Minibinder design against a Pseudomonas DUF924 family protein

A histidine in a loop just past the end of a helix marks this site on the target, a DUF924 family protein from Pseudomonas. Beside it lies a largely helical surface of aromatic and aliphatic side chains, with charged residues around the rim. All structures and outcomes here were computed, so each change in binding is a prediction that no experiment has measured.

Target sequence: MPPTFIQRTRTNSLESLLYFLDPQMPHAALLPPPSASPLPEVVGFWRDAGPTLWFARNADFDRRFREHFAHLYELACANALRPAADEAEDHLGLLLLLDQYPRNAFRGTPRMYASDAQARRWAERALGQGLDRQVGDALRLFFYLPFAHAENLADQDRSVCRPGSLG

Starting binder, 74 residues: MTKKEFLLEILKKIFEAAEDIGVDKEVIADFIYSDVKDILKVSGIPFSEFMKELKKKQPDLYEAFQKVIKKEEN

The predicted pose of the binder on its target:
């Protein structure tokens, strides 16, 4: 059963703390409650990494990106993550998942390009709202990169990032 | 706006954002060069024509891509 805000509130606060302290714990009841959009967490991870890691091939960084955000990437591909309409960091988090995560997680495979068209569409919406101007200079670049990536022909099959996704 | 004009404007924004954070233009150029080539190919824009326009409008970006091209030729 997918978790909800209501199901994750105060009754399991100790379990949520334990998961936060040790995210490798295998018990689903220990997952932190979803209290807000998870998309700003992607932005924080990316911001903390900095330009040295953004533009380098680094296996440890690729692994950390995969470990932290693989689940969110799958939700993004399925259009199950909705950024708050006017929130620049929500949109940026979604763009980082769709445009950058595959380039780290699926490096050297065709899958690294699979969500480029989806990323471009969200980038178009974000730029149309001026959201690129609402983030710090360091991160603004990532509103624009999807357009440098996104002319692949596979985007005719909208929102599908993996075989077997619902259409 | 044409696909060529749009790509030029996006590249300008990309390099300006990178400059604001102190990232070398050659690093950015190397990061996106393969994708830019693919876009030009799919869009039917001759690479030499694009580079001529880039040299005219954004000579710093032109030089950054030339360095990447020379490095790949060696």
């Amino acid at each position: 059963m997918p978790p909800t805000f209501i199901q994750r509130t105060r009754t399991n606060s100790l379990e949520s703390l334990l998961y936060f302290l040790d995210p490798q714990m295998p018990h689903a009841a220990l997952l932190p409650p979803p209290s807000a959009s998870p998309l700003p967490e992607v932005v924080g991870f990316w911001r903390d990494a900095g330009p040295t890691l953004w533009f380098a091939r680094n296996a440890d960084f690729d692994r950390r990106f995969r470990e932290h955000f693989a689940h969110l990437y799958e939700l993004a591909c399925a259009n199950a993550l909705r950024p708050a309409a006017d929130e620049a960091e929500d949109h940026l988090g979604l763009l980082l998942l769709l445009d950058q995560y595959p380039r780290n997680a699926f490096r050297g495979t065709p899958r690294m390009y699979a969500s480029d068209a989806q990323a471009r569409r969200w980038a178009e919406r974000a730029l149309g709202q001026g959201l690129d101007r609402q983030v710090g200079d360091a991160l603004r670049l990532f509103f624009y990169l999807p357009f440098a990536h996104a002319e692949n022909l596979a985007d005719q099959d909208r929102s599908v990032c993996r075989p077997g996704s619902l259409g | 706006m044409t696909k060529k004009e749009f790509l030029l404007e996006i590249l300008k924004k990309i390099f300006e954002a990178a400059e604001d954070i102190g990232v070398d233009k050659e690093v950015i150029a190397d990061f996106i060069y393969s994708d830019v080539k693919d876009i030009l190919k799919v869009s039917g824009i001759p690479f030499s024509e694009f580079m001529k326009e880039l040299k005219k409008k954004q000579p710093d970006l032109y030089e950054a891509f030339q360095k990447v091209i020379k490095k790949e030729e060696n």

In the starting model, the binder's first helix laid Phe6, Ile10, Lys13, Ile14 and Ala17 along the target's Leu141, Tyr144, Leu145 and Phe147. The binder's Val23, in a loop, and Val27, Ile28 and Phe31, in the second helix, gathered around the target's Phe55. Further along that helix, Asp35 and Ile39 met the target loop containing His149. Each design was made from, and compared with, the best one so far, called the working design.

1. Isoleucine 21 to leucine, together with aspartate 35 to glutamate, ranked lower than the starting binder. Ile21, in the first helix, had rested against the target's Ala138, and Asp35 had hydrogen-bonded to the target's His149. The new complex could not be modelled with confidence. A longer acid might overshoot the histidine and leucine might fit differently, but the effects could not be separated. Neither mutation was kept.

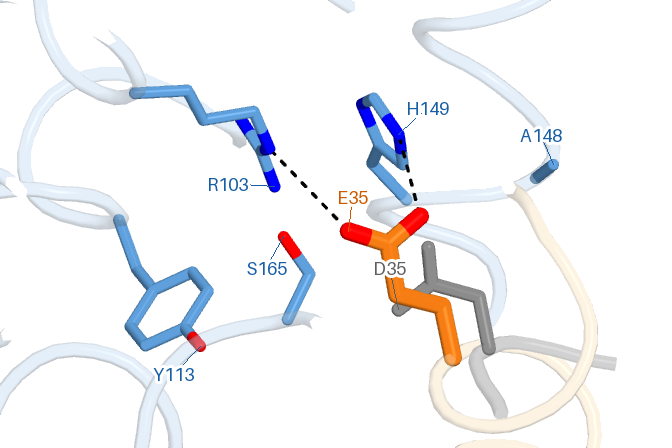
Aspartate 35 to glutamate near the target's Arg103, Tyr113 and His149, with the old side chain in gray, the new one in orange and target residues in blue. In every panel, a dashed line is a polar contact in that particular model; only those that persist from model to model count as bonds in the text.

2. Changing aspartate 60 to lysine left predicted binding essentially unchanged. This position in the binder's fourth helix had no lasting contact with the target as either residue, which probably explains why a charge reversal was tolerated. Elsewhere, the binder's Asp35 touched the target's Ala150 and its Lys13 neared the target's like-charged Arg133. The working design kept Asp60.

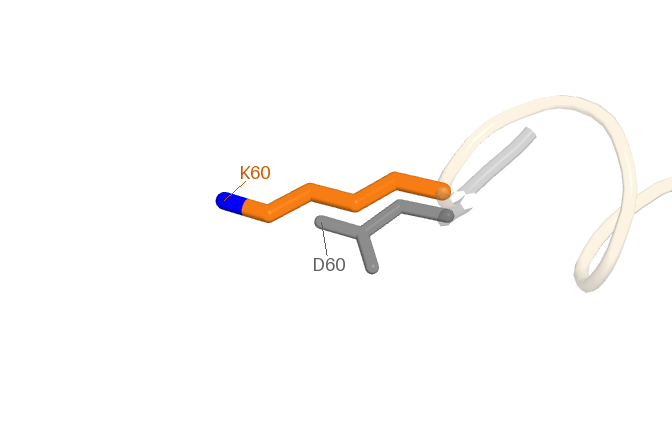
Aspartate 60 to lysine, with no target residue close enough to be drawn.

3. Predicted affinity fell when isoleucine 14 was changed to tyrosine. From the first helix, Ile14 had nestled among the target's Leu141, Tyr144 and Leu145, and the tyrosine design had no reliable placement. A large ring with a polar tip was probably too much for this hydrophobic spot, and Ile14 stayed.

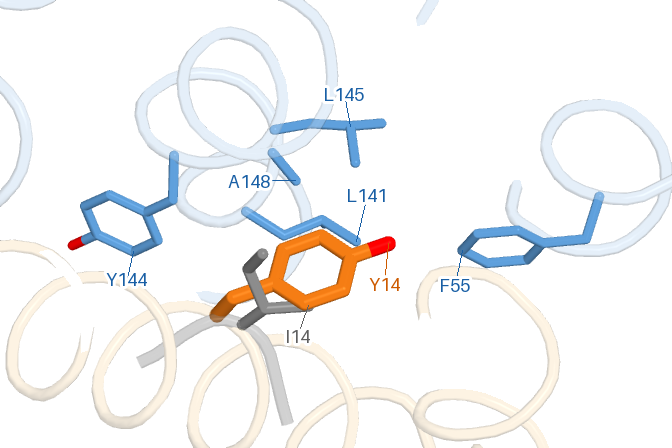
Isoleucine 14 to tyrosine among the target's Phe55, Leu141, Tyr144, Leu145 and Ala148.

4. With aspartate 20 changed to serine, the design ranked about level. Asp20, in the first helix, had formed a salt bridge with the target's Arg140 while sitting close to the target's Asp137, a like charge. Serine had neither interaction and simply touched Asp137, while the binder's Val42 picked up the target's Ala154. The lost attraction and the relieved repulsion may have roughly cancelled. The mutation was not adopted.

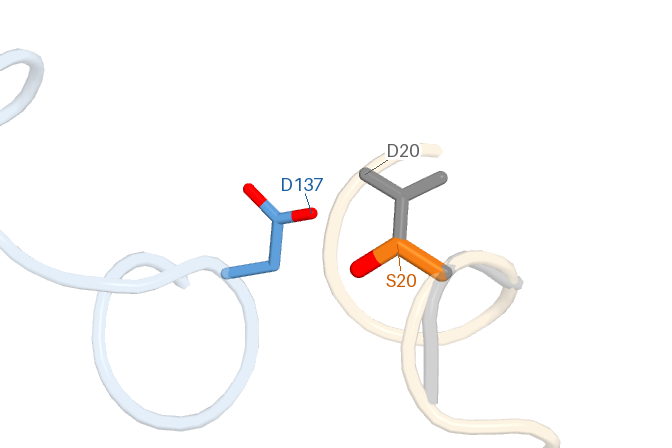
Aspartate 20 to serine beside the target's Asp137, with the old binder laid onto the new pose.

5. Aspartate 20 to lysine and serine 43 to lysine together made the modelled interaction stronger. Lys20 lay against the target's Asp137, though it traded the salt bridge with Arg140 for a nearby like charge. In the second helix, where Ser43 had made no regular contact, Lys43 reached the target's Glu151 and formed a salt bridge. The binder's Asp35 also gained one, with the target's Arg103. Better charge pairing was a plausible cause, but neither lysine could be credited alone. Both entered the working design.

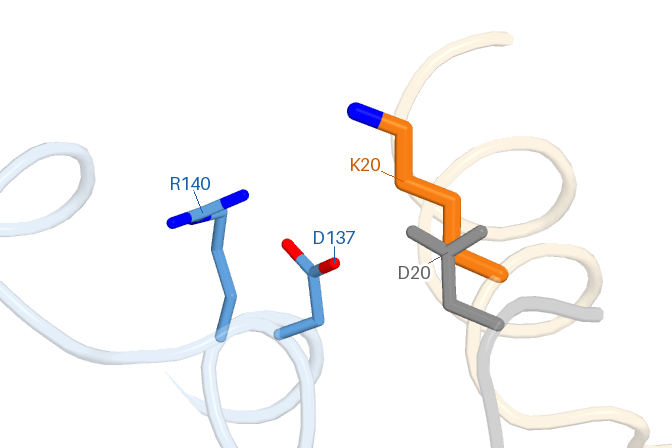
Aspartate 20 to lysine, shown with the target's Asp137 and Arg140.

6. The mutation of isoleucine 32 to lysine greatly reduced predicted binding. Ile32, in the second helix, had only grazed the target's Leu145 and His149, yet with lysine the binder's position became uncertain. A likely explanation was that even a lightly contacting residue can be too enclosed to take a charge, which is costly to strip of water. Ile32 was retained.

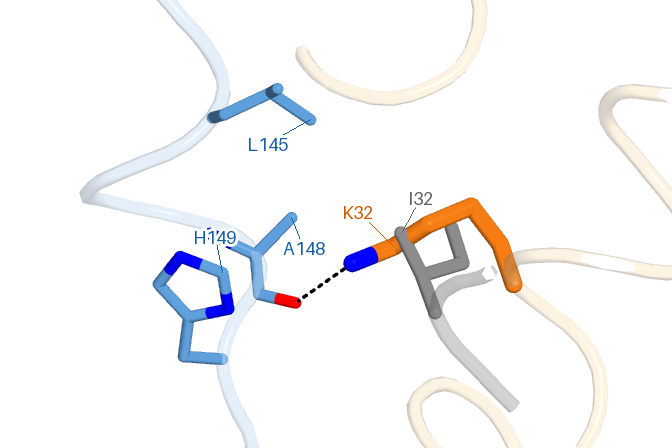
Isoleucine 32 to lysine near the target's Leu145, Ala148 and His149.

7. A design combining isoleucine 21 to leucine with lysine 43 to leucine ranked far lower. Ile21 had been touching the target's Asp137 and Ala138, and Lys43 had been paired with the target's Glu151. No dependable complex emerged. Leucine at 43 could not form that salt bridge, but Leu21 had also been present in the first design, so either mutation might have contributed. Both were dropped.

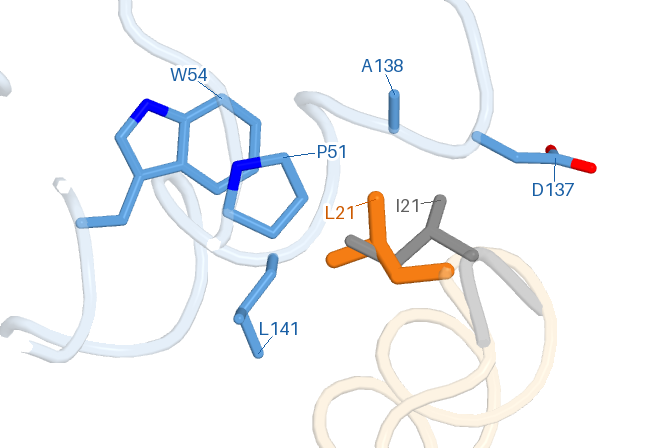
Isoleucine 21 to leucine, with the target's Pro51, Trp54, Asp137, Ala138 and Leu141.

8. Phenylalanine 6 to methionine was expected to hurt binding. Near the start of the first helix, Phe6 had leaned on the target's Phe147, whereas methionine found no consistent partner. The flexible chain apparently could not replace the broad contact between aromatic rings, and Phe6 remained.

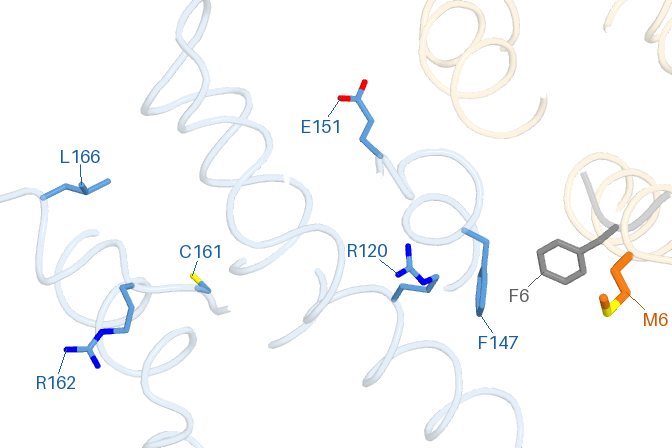
Phenylalanine 6 to methionine, with target residues including Arg120, Phe147 and Glu151.

9. Predicted affinity rose with isoleucine 28 to methionine. Ile28 had sat against the target's Phe55, while Met28 only brushed the target's Leu141 and Leu145. The surrounding contacts shifted too. The binder's Lys20 formed a salt bridge with the target's Asp137, its Ile21 moved from Asp137 to Trp54, and its Val42 met Glu151. The binder's Val23 and Val27 lost the target's Pro51 and Phe55, respectively. Methionine's own contacts did not explain the gain, although an unbranched side chain may have let the helices settle differently. Met28 was carried forward.

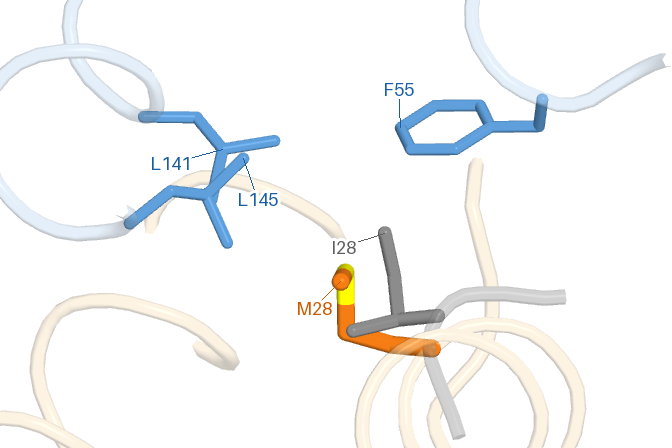
Isoleucine 28 to methionine beside the target's Phe55, Leu141 and Leu145.

10. Replacing isoleucine 39 with asparagine greatly improved predicted binding. Ile39 had offered only nonpolar contact to the target's Ala148 and Ala150. Asn39 lay against His149 and Ala150 and hydrogen-bonded to the target's backbone at Phe147, Ala148 and His149. Backbone carbonyls at the end of a helix lack their usual partners, so the amide probably acted as a cap, which isoleucine cannot do. Elsewhere, the binder's Met28 reached the target's Phe55, its Lys20 lost the salt bridge with Asp137, and its Lys43 came near the like-charged Arg120. Asn39 joined the working design.

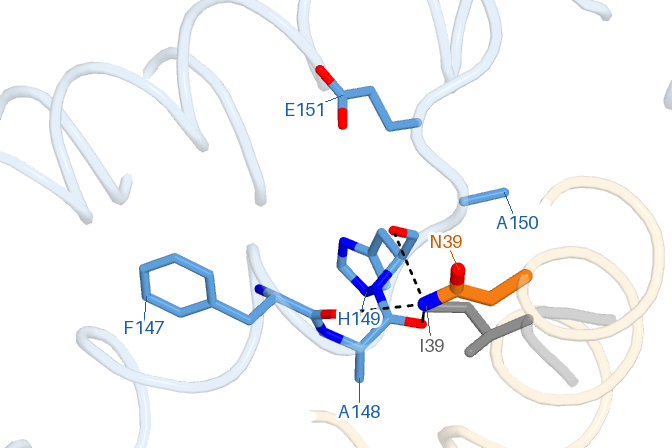
Isoleucine 39 to asparagine against the target's stretch from Phe147 to Glu151.

11. The modelled interaction got weaker with lysine 20 to glutamate plus isoleucine 21 to leucine. Glu20 gave up lysine's contact with the target's Asp137 and turned the repulsion from Arg140 into a salt bridge. Leu21 kept the target's Ala138 and added Trp54, and the binder's Ala17 touched Arg140. These seemingly favorable contacts did not account for the decline. Every design containing Leu21 had ranked lower, which made it suspect, but it had always come with another mutation. The pair was discarded.

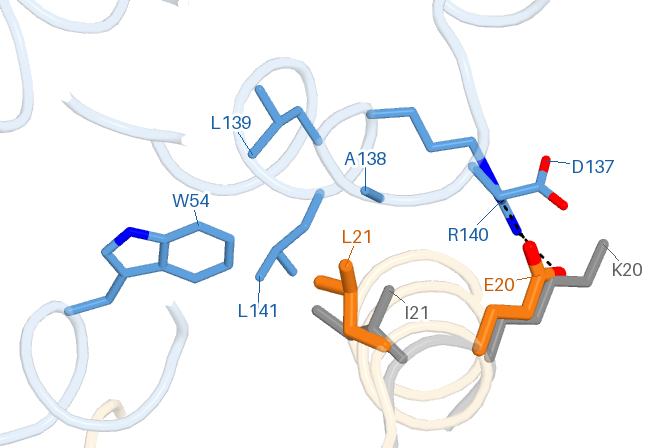
Isoleucine 21 to leucine and lysine 20 to glutamate, with target residues including Trp54, Asp137, Ala138 and Arg140.

12. Serine 34 to glutamine, paired with asparagine 39 to aspartate, sent predicted affinity sharply down. Position 34, in the second helix, stayed clear of the target before and after. Asp39 lost asparagine's backbone hydrogen bonds and put a negative charge near the target's Glu151. Aspartate has nearly the same shape as asparagine but cannot donate hydrogen bonds to carbonyls, making it the likelier cause, though it was not tested alone. Neither change was kept.

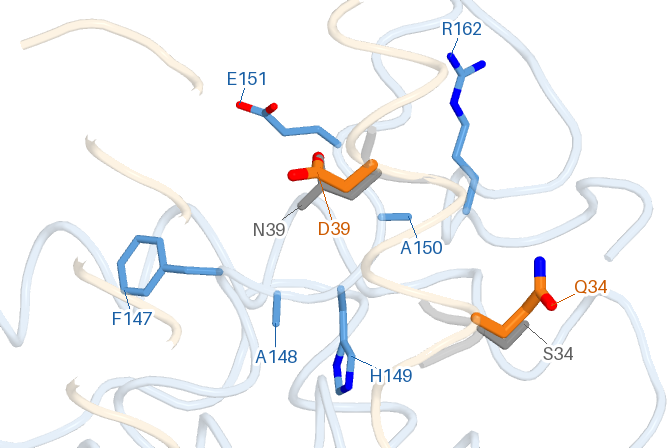
Asparagine 39 to aspartate and serine 34 to glutamine, with the target's Phe147 to Glu151 and Arg162.

13. Isoleucine 21 to arginine with aspartate 35 to threonine ranked much lower. Ile21 had contacted the target's Ala138, while Asp35 had linked the target's Arg103 and His149 through a salt bridge and a hydrogen bond. The prediction gave no trustworthy arrangement of the two chains. Threonine lacks aspartate's charge, and arginine brought bulk and charge to a nonpolar contact, so either could have been responsible. The working design stayed as it was.

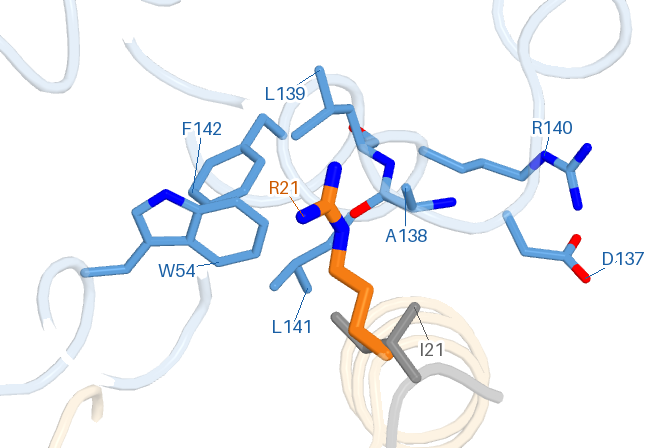
Isoleucine 21 to arginine near the target's Trp54, Asp137, Ala138, Arg140 and Leu141, with the variant laid onto the earlier design's pose.

14. Predicted binding was heavily reduced by isoleucine 10 to leucine together with asparagine 39 to tyrosine. Leu10 kept isoleucine's contact with the target's Phe147 and added Tyr144 and Ala148, and the binder's Phe31 gained the target's Leu145. Tyr39 rested on the target's Glu151 and made none of the backbone hydrogen bonds. Their loss probably outweighed the added packing, although Leu10's own effect was unknown. Both mutations were set aside.

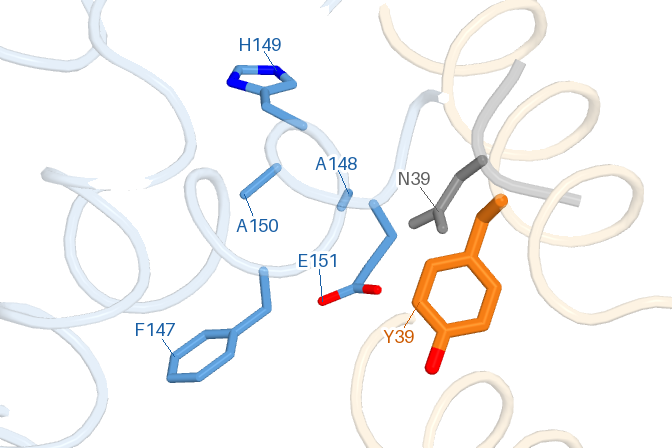
Asparagine 39 to tyrosine beside the target's Phe147, Ala148, His149, Ala150 and Glu151.

15. Valine 27 to isoleucine made no appreciable difference to predicted affinity. This second-helix position had touched the target's Phe55 in the starting binder but no longer did so consistently, and the slightly larger isoleucine did not restore the contact. Val27 was left in place.

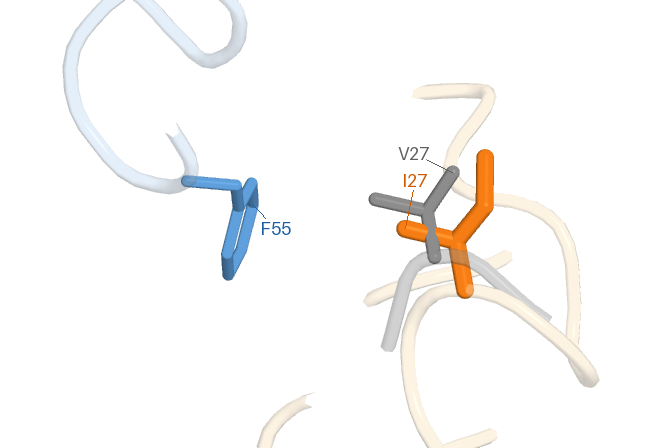
Valine 27 to isoleucine, shown with the target's Phe55.

The best design overall was the tenth, carrying aspartate 20 to lysine, isoleucine 28 to methionine, isoleucine 39 to asparagine and serine 43 to lysine. It ranked far higher than the starting binder, and its interface was predicted with confidence.

Final sequence: MTKKEFLLEILKKIFEAAEKIGVDKEVMADFIYSDVKDNLKVKGIPFSEFMKELKKKQPDLYEAFQKVIKKEEN

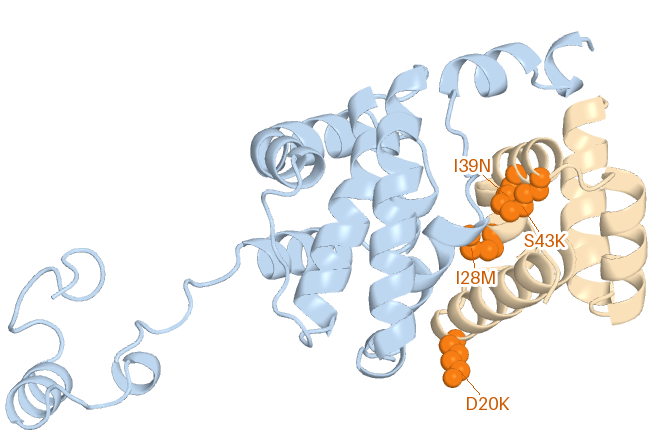
The whole final complex, with the target in pale blue, the binder in pale orange and the side chains that differ from the start as orange spheres.

The predictions favored a hydrophobic face with precise polar contacts at the target's His149 loop. On the first helix, that meant an aromatic ring at 6 and an aliphatic residue at 10 against the target's Phe147, with isoleucine at 14 among its Leu141, Tyr144 and Leu145. The binder's Val23, Met28 and Phe31 covered the target's Phe55, with methionine preferred over isoleucine at 28. At the loop, the clearest preference was for asparagine at 39, a small neutral residue able to hydrogen-bond to the target's backbone. Aspartate at 35 suited the target's Arg103 and His149, though it was never changed alone.

Charges at the rim were less clear-cut: lysines at binder positions 20 and 43 were favored as a pair, yet neither held a salt bridge in the final model. The predictions argued against tyrosine at 14, lysine at 32 and methionine at 6. On the weaker evidence of paired mutations, they also discouraged replacing the binder's Ile21, Asp35 or Lys43, or putting an acid or a bulky ring at 39.